# Side-chain requirements of a minibinder against an Rrf2 family regulator

The target is an Rrf2 family transcriptional regulator from Thermodesulfatator: MRISRATDYGVRLVVYLAEKPEQIVPRSEVAREMEIPSEFLAKIAQNLAKAGIIEIKQGRSGGYLLRRDPSELTLLEVVEALEGEICLNVCVGRPEACCLSNRCKVHLVWEAARDGLRKLLQGIPVAKLKFNFKQK

The starting design is an 89-residue minibinder: GGGDEDEDDEFYDQMMDILQALDEFEARGGDEEVVRNLIRSPRFQRVLRNKRLVRRAKRALEEEVEHAEGELAEVIRELIRVLQRALNQ

Here is the predicted structure of the unmutated complex.
Amino acid sequence: MRISRATDYGVRLVVYLAEKPEQIVPRSEVAREMEIPSEFLAKIAQNLAKAGIIEIKQGRSGGYLLRRDPSELTLLEVVEALEGEICLNVCVGRPEACCLSNRCKVHLVWEAARDGLRKLLQGIPVAKLKFNFKQK
Amino acid sequence: GGGDEDEDDEFYDQMMDILQALDEFEARGGDEEVVRNLIRSPRFQRVLRNKRLVRRAKRALEEEVEHAEGELAEVIRELIRVLQRALNQ
């Protein structure tokens, strides 16, 4: 199981903004510093804005502003804003899609694994994911 | 909104389709049919008819390929070649 490129880029965006709380960060700065081609960044930012995680500021002095407190915003929230709800298997996210879901013990294993993954990500505030320049 | 905003929304959706195709390509162990399906898609074909959008997509993929290796890099270069051919027509 691998997170999407879009989620990887979106996590980079949010972590970068978390290092600059209360600042509008230009799109070009994010693209350059996080090595994200700017044309891929636009839709990712729109999805994060729809989730209430960032605000997109228009105009020459515009860019991205983090709308959440980095100590309270979790990695789970960022990932699910971009991936949708983590399910691991279709039968967990849409139990009605599988006619055996109420009887299937394999479904229960996927459900437990999904819950464990979500709990792990929920325990990680974005503030703890800051880049460490001395480890470059 | 306006016509320009609708074109931008479709274009940005196409950019996400490209990222998703690259993810699928790697997940399938380098299945080039994934990339051919992307190119054949109606949205991709509509982008190919607009040279301004083609240039934007090409530039983004040129940046993406700088950080890619092996078969992934070759697939990105194929997409760049498809986009370049559209500019030459």

The site comprises two stretches of the target, one around R2, S4, R5, A6 and Y9, the other running from E35 to N47 with F40 near its middle. The binder meets them with helices 1 and 4. All structures and outcomes here are computed, not measured. Each mutant is made from the best design so far and compared with it.

## 1. L72V

Predicted binding improves with L72V. In helix 5, both the leucine and the smaller valine only graze target R5, so the contacts do not explain the gain. V72 is carried forward.

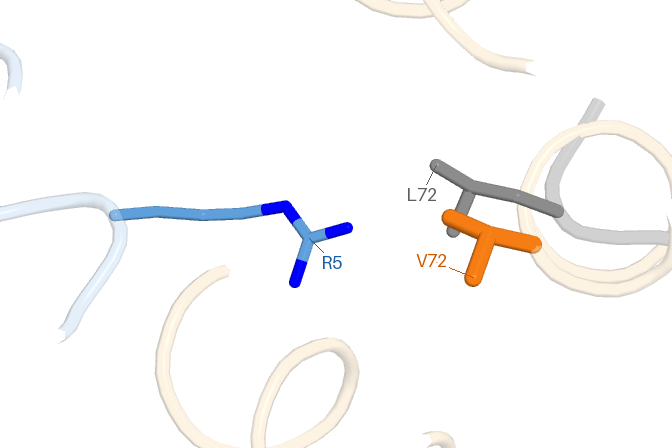
L72V beside target R5, with the old side chain gray, the new one orange and target residues blue. In every panel, a dashed line is a polar contact in that particular model; the description keeps to bonds found in a majority of the models.

## 2. D23Y/H67E

The D23Y/H67E mutant is predicted to bind far less tightly than the best design so far. No reliable complex emerges. D23, in helix 1, lies against target S4 and R5, forming a salt bridge with R5 and a hydrogen bond to its backbone. H67, in helix 4, hydrogen-bonds to target E35. Tyrosine cannot form the salt bridge and glutamate may repel E35, so either could be responsible.

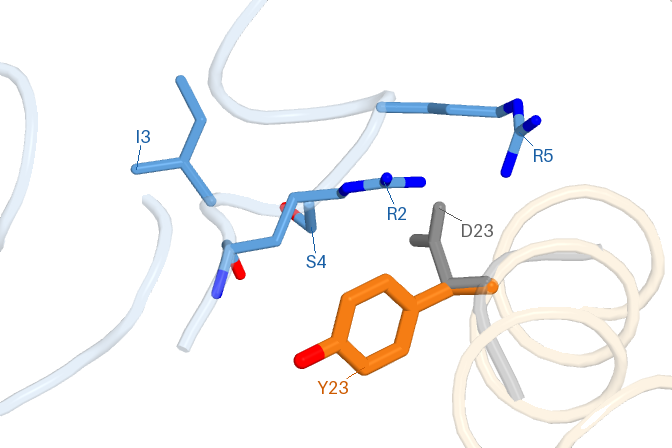
D23Y laid onto the earlier design's pose, with target R2, I3, S4 and R5.

## 3. L19Y/E63M

Modeled next is L19Y/E63M, which appears to impair binding severely. The binder's placement becomes uncertain. L19, in helix 1, sits among target R5, A6, Y9 and F40, while E63, in helix 4, rests against target P37. Tyrosine may crowd the largely nonpolar niche of L19, although a cost from the methionine cannot be excluded.

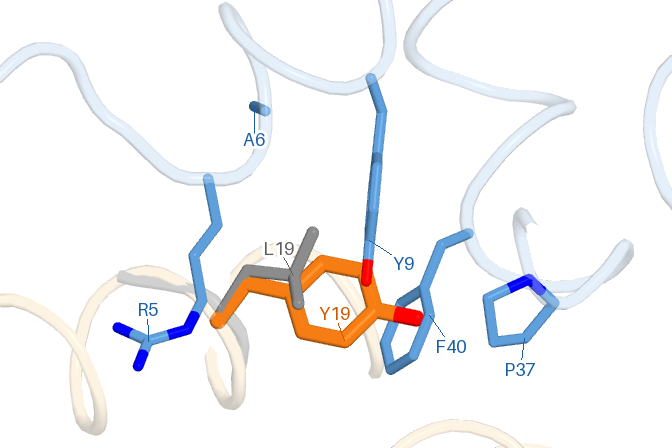
L19Y laid onto the earlier design's pose, with target R5, A6, Y9, P37 and F40.

## 4. L19W

The prediction places L19W far below the best design so far. This substitution alone leaves the complex unresolved. Tryptophan is hydrophobic, like leucine, so the likely problem is fitting its broad, rigid ring between target A6, Y9 and F40.

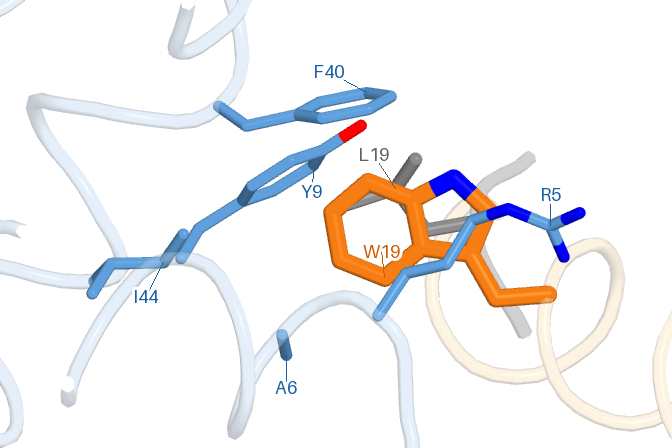
L19W with target R5, A6, Y9, F40 and I44.

## 5. D23E

Predicted binding worsens sharply with D23E. The charge is preserved and the side chain grows by just one methylene, yet no dependable binding mode remains. Aspartate's shorter reach probably lets its carboxylate engage both the backbone and the side chain of target R5.

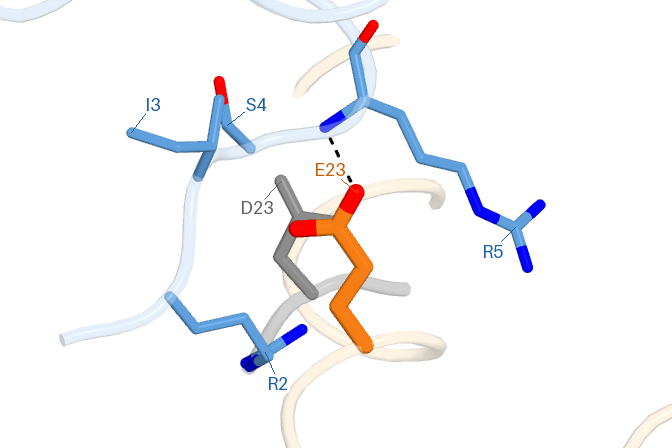
D23E with target R2, I3, S4 and R5.

## 6. R56I

The complex with the R56I mutant is expected to be weaker than that of the best design so far. R56, in helix 4, lies against target E39 and forms a salt bridge with it. Isoleucine still touches E39 but has no charge, suggesting that the ion pair adds something nonpolar contact cannot replace.

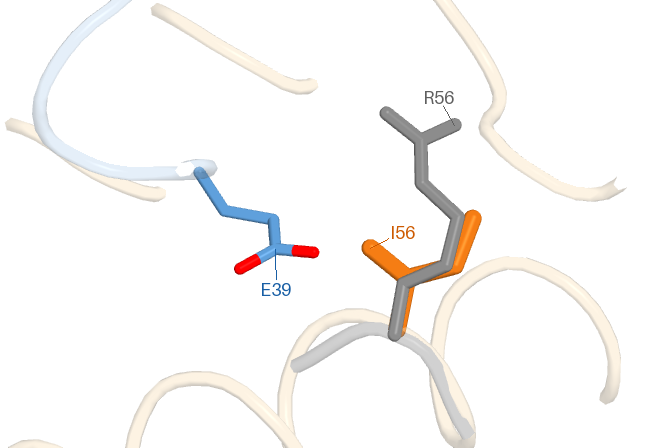
R56I beside target E39.

## 7. Y12V/H67N

In the model, Y12V/H67N appears to weaken binding greatly. The binder has no well-defined position. Y12, in helix 1, covers target A42; valine is shorter and less favorable in a helix. Asparagine may not reproduce the hydrogen bond from H67 to target E35. The two effects cannot be separated.

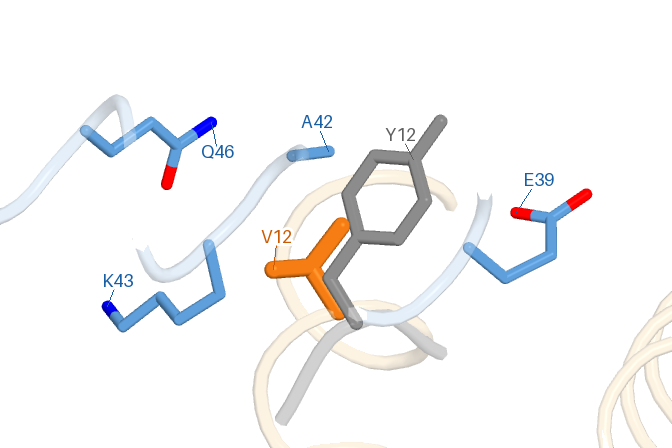
Y12V with target E39, A42, K43 and Q46.

## 8. E26D/E63N

Computational scoring puts E26D/E63N well beneath the best design so far, with no trustworthy complex. E26, in helix 1, forms salt bridges with target R2 and R5, and E63 touches target P37. Both side chains are shortened and might fall short of their partners, while position 63 also loses its charge.

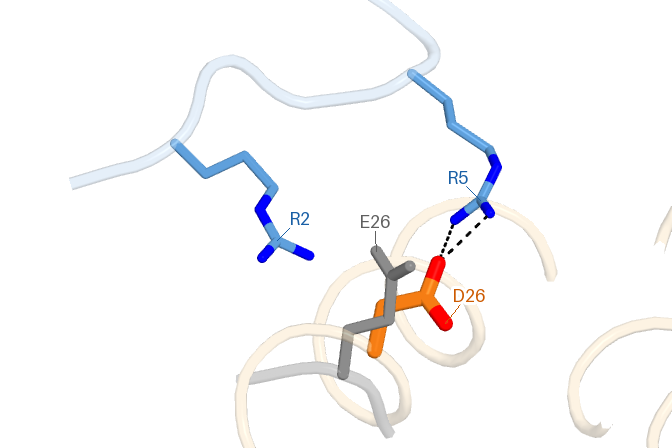
E26D with target R2 and R5.

## 9. F11L/E64L

With F11L/E64L, predicted binding falls steeply. The model no longer settles on an interface. F11, in helix 1, leans on target E39, while E64, in helix 4, hydrogen-bonds to target Y9 and touches F40. Leucine cannot make that hydrogen bond, though losing the aromatic ring at 11 may matter too.

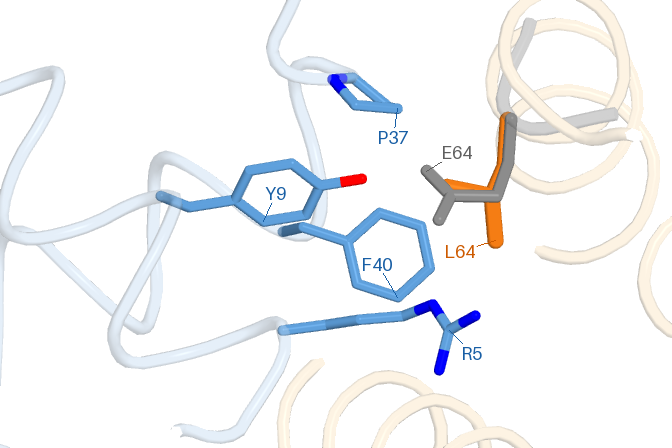
E64L with target R5, Y9, P37 and F40.

## 10. M15V

The M15V mutant is predicted to hold the target much more weakly than the best design so far. Its docking is unreliable. M15, in helix 1, extends across target E39 and F40. Short, β-branched valine probably cannot cover that surface as flexible methionine does, and may also destabilize the helix.

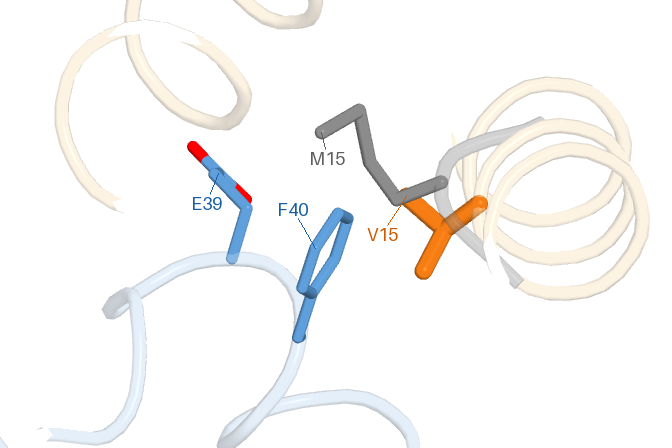
M15V with target E39 and F40.

## 11. L22F/E64D

When modeled, L22F/E64D appears highly detrimental to binding. No clear arrangement of the chains results. L22, in helix 1, flanks target R5, where phenylalanine may be too bulky. Aspartate at 64 keeps the charge but may not reach target Y9. Neither explanation is tested alone.

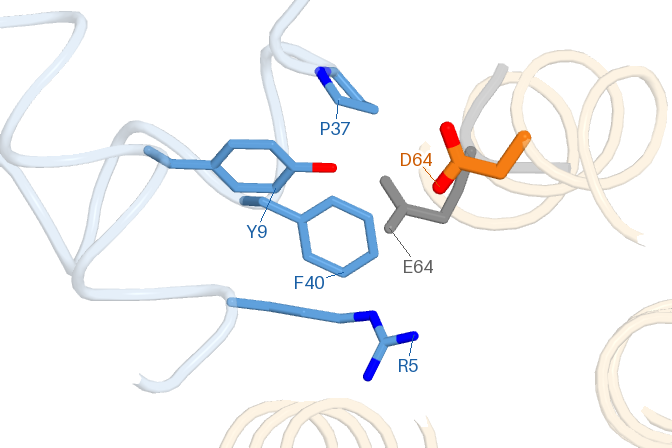
E64D laid onto the earlier design's pose, with target R5, Y9, P37 and F40.

## 12. E66R/H67L

Predicted binding for E66R/H67L lies below that of the best design so far. Position 66, in helix 4, makes no persistent target contact with either residue. L67 gives up the hydrogen bond to target E35 and only brushes E35 and Y9. This is the visible change, but the charge reversal at 66 could act indirectly.

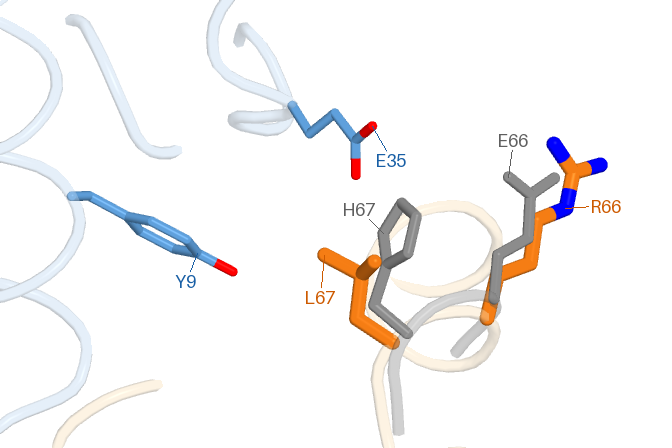
H67L and E66R, with target Y9 and E35.

## 13. L19I/A60M

Binding is predicted to deteriorate greatly with L19I/A60M. The complex cannot be modeled with assurance. Isoleucine keeps leucine's volume but branches closer to the backbone, which may spoil the fit at 19. A60, in helix 4, lies against target E39 and F40, where methionine may lack room.

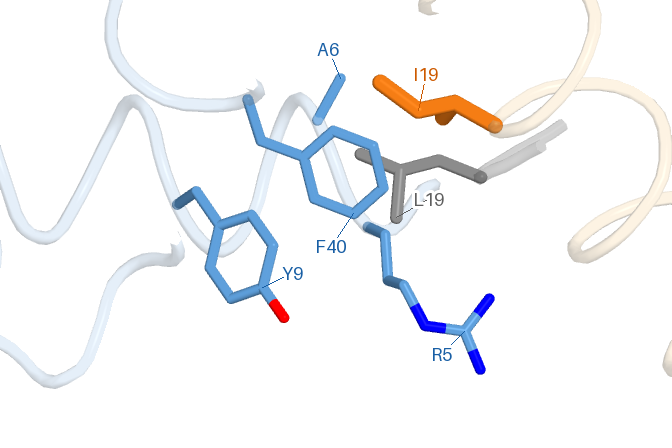
L19I with target R5, A6, Y9 and F40.

## 14. M16E/A68E

The M16E/A68E mutant is predicted to bind more tightly than the best design so far. In helix 1, M16 touches target K43 and I44; E16 keeps K43, leaves I44 and hydrogen-bonds to N47. The loop residue A68 has no lasting target contact, whereas E68 forms a salt bridge with R5. Elsewhere, binder I18 meets target F40, and H67 loses its hydrogen bond to E35.

Both acids lie beside basic target residues, which plausibly explains the gain, though their shares are unknown. Both are carried forward.

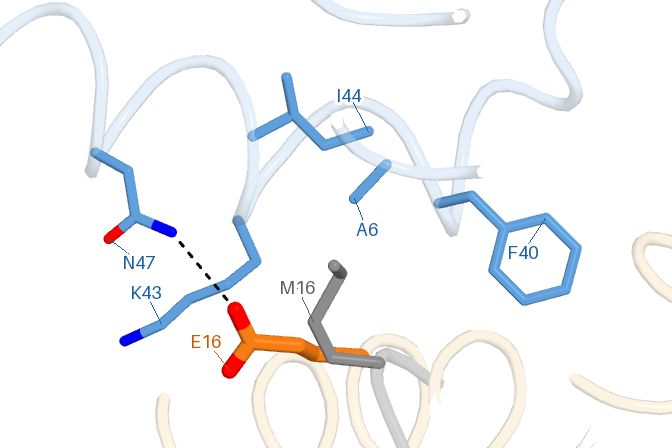
M16E with target A6, F40, K43, I44 and N47.

## 15. R56Y/E64D

As modeled, R56Y/E64D appears to damage binding heavily. No credible complex is obtained. Tyrosine removes the charge that pairs R56 with target E39. E64 by now forms a salt bridge with target R5 as well as contacting Y9 and F40, a span that aspartate may be too short to cover. Either loss could contribute.

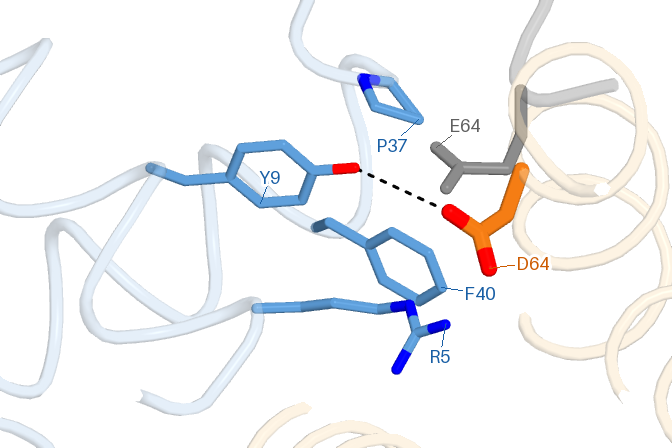
E64D with target R5, Y9, P37 and F40.

## 16. F11Y/E16R

The computation ranks F11Y/E16R far below the best design so far, and leaves the binder's position in doubt. Tyrosine adds a hydroxyl to the ring beside target E39. Arginine replaces the hydrogen-bond partner of target N47 and brings positive charge next to K43. Repulsion is plausible, but its effect is not isolated.

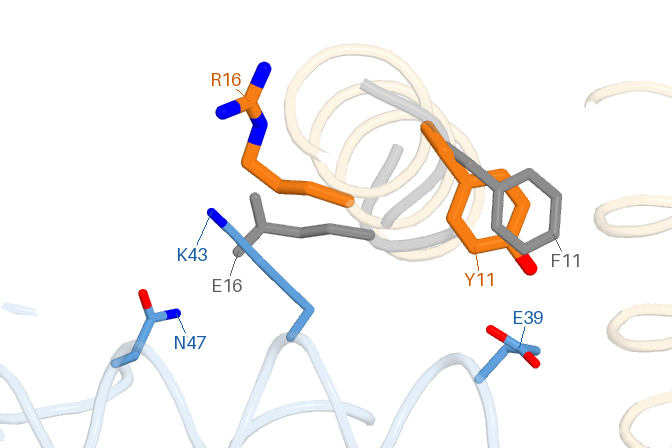
E16R and F11Y, with target E39, K43 and N47.

## 17. Y12L/H67L

Predicted binding strengthens with Y12L/H67L. L12 retains the contact with target A42 and adds K43. H67 at this stage simply rests against target E35, and L67 covers both E35 and P37. Binder E63 also gains a hydrogen bond to the backbone of target S38.

Broader nonpolar contact may account for the gain. H67L fares worse in mutant 12, where it accompanies E66R and displaces a hydrogen bond, so its value may depend on context. Both leucines are carried forward, with neither credited alone.

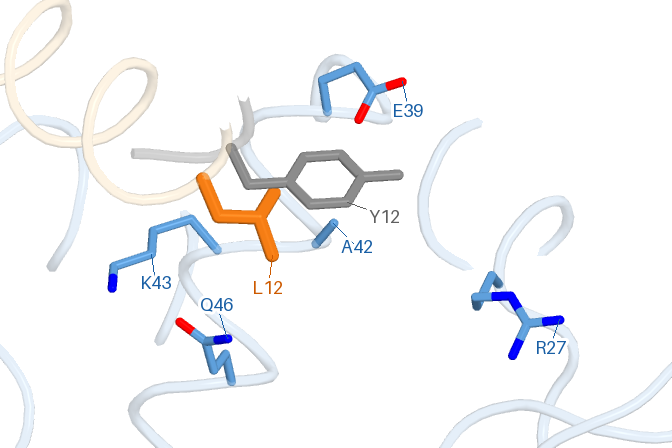
Y12L with target R27, E39, A42, K43 and Q46.

## 18. E26Y/E63V

The complex with the E26Y/E63V mutant is expected to be much weaker than that of the best design so far. Neither new residue keeps a stable target contact. Position 26 loses its salt bridge with target R5, and position 63 loses both P37 and the backbone of S38. Binder L19 also parts from target Y9, L22 from R5, and D23 from the R5 backbone. This suggests that one or both glutamates help hold the wider interface in register.

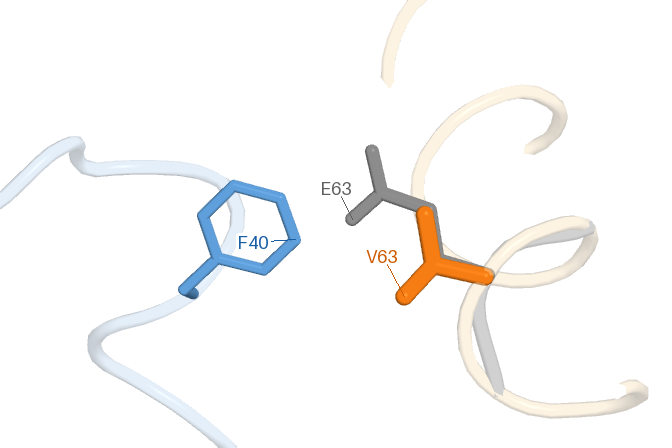
E63V, with the old binder laid onto the new pose and target F40 drawn.

## The final design and what the target favors

The best design overall is mutant 17, which carries Y12L/M16E/H67L/A68E/L72V: GGGDEDEDDEFLDQMEDILQALDEFEARGGDEEVVRNLIRSPRFQRVLRNKRLVRRAKRALEEEVELEEGEVAEVIRELIRVLQRALNQ

Its modeled interface is well defined, and its predicted binding is far better than that of the starting design.

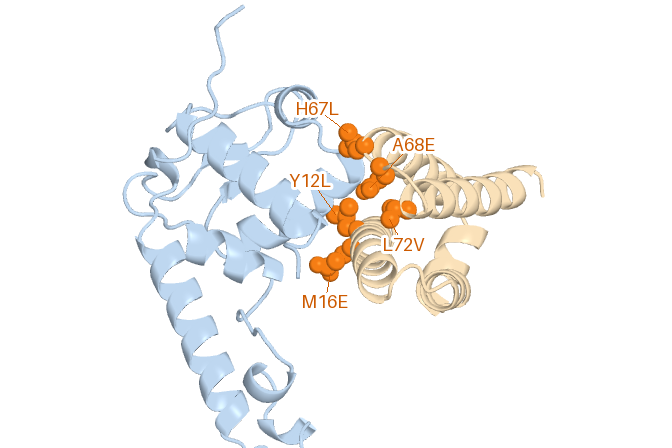
The final complex, with the target pale blue, the binder pale orange and side chains that differ from the start as orange spheres.

The predictions favor a closely fitted nonpolar center around target F40. Single substitutions support leucine over tryptophan at binder position 19 and methionine over valine at 15. Binder I18 and the small A60 complete this center, while F11, L12, L22 and L67 supply nonpolar contact around it.

The surrounding charges should complement the target. Binder D23, E26, E64 and E68 pair with target R5, and at 23 even glutamate is disfavored. Binder D13 and E16 face target K43, and the positive R56 pairs with target E39. Hydrogen bonds link binder E64 to target Y9, E63 to the S38 backbone, D9 to Q46 and E16 to N47.

The changes to avoid, on these predictions, are a bulky ring at 19, a short branched residue at 15, a longer acid at 23 and loss of the charge at 56. Shortening or neutralizing the glutamates at 26, 63 and 64, or placing a positive residue at 16, also looks unfavorable, although that evidence comes only from paired substitutions.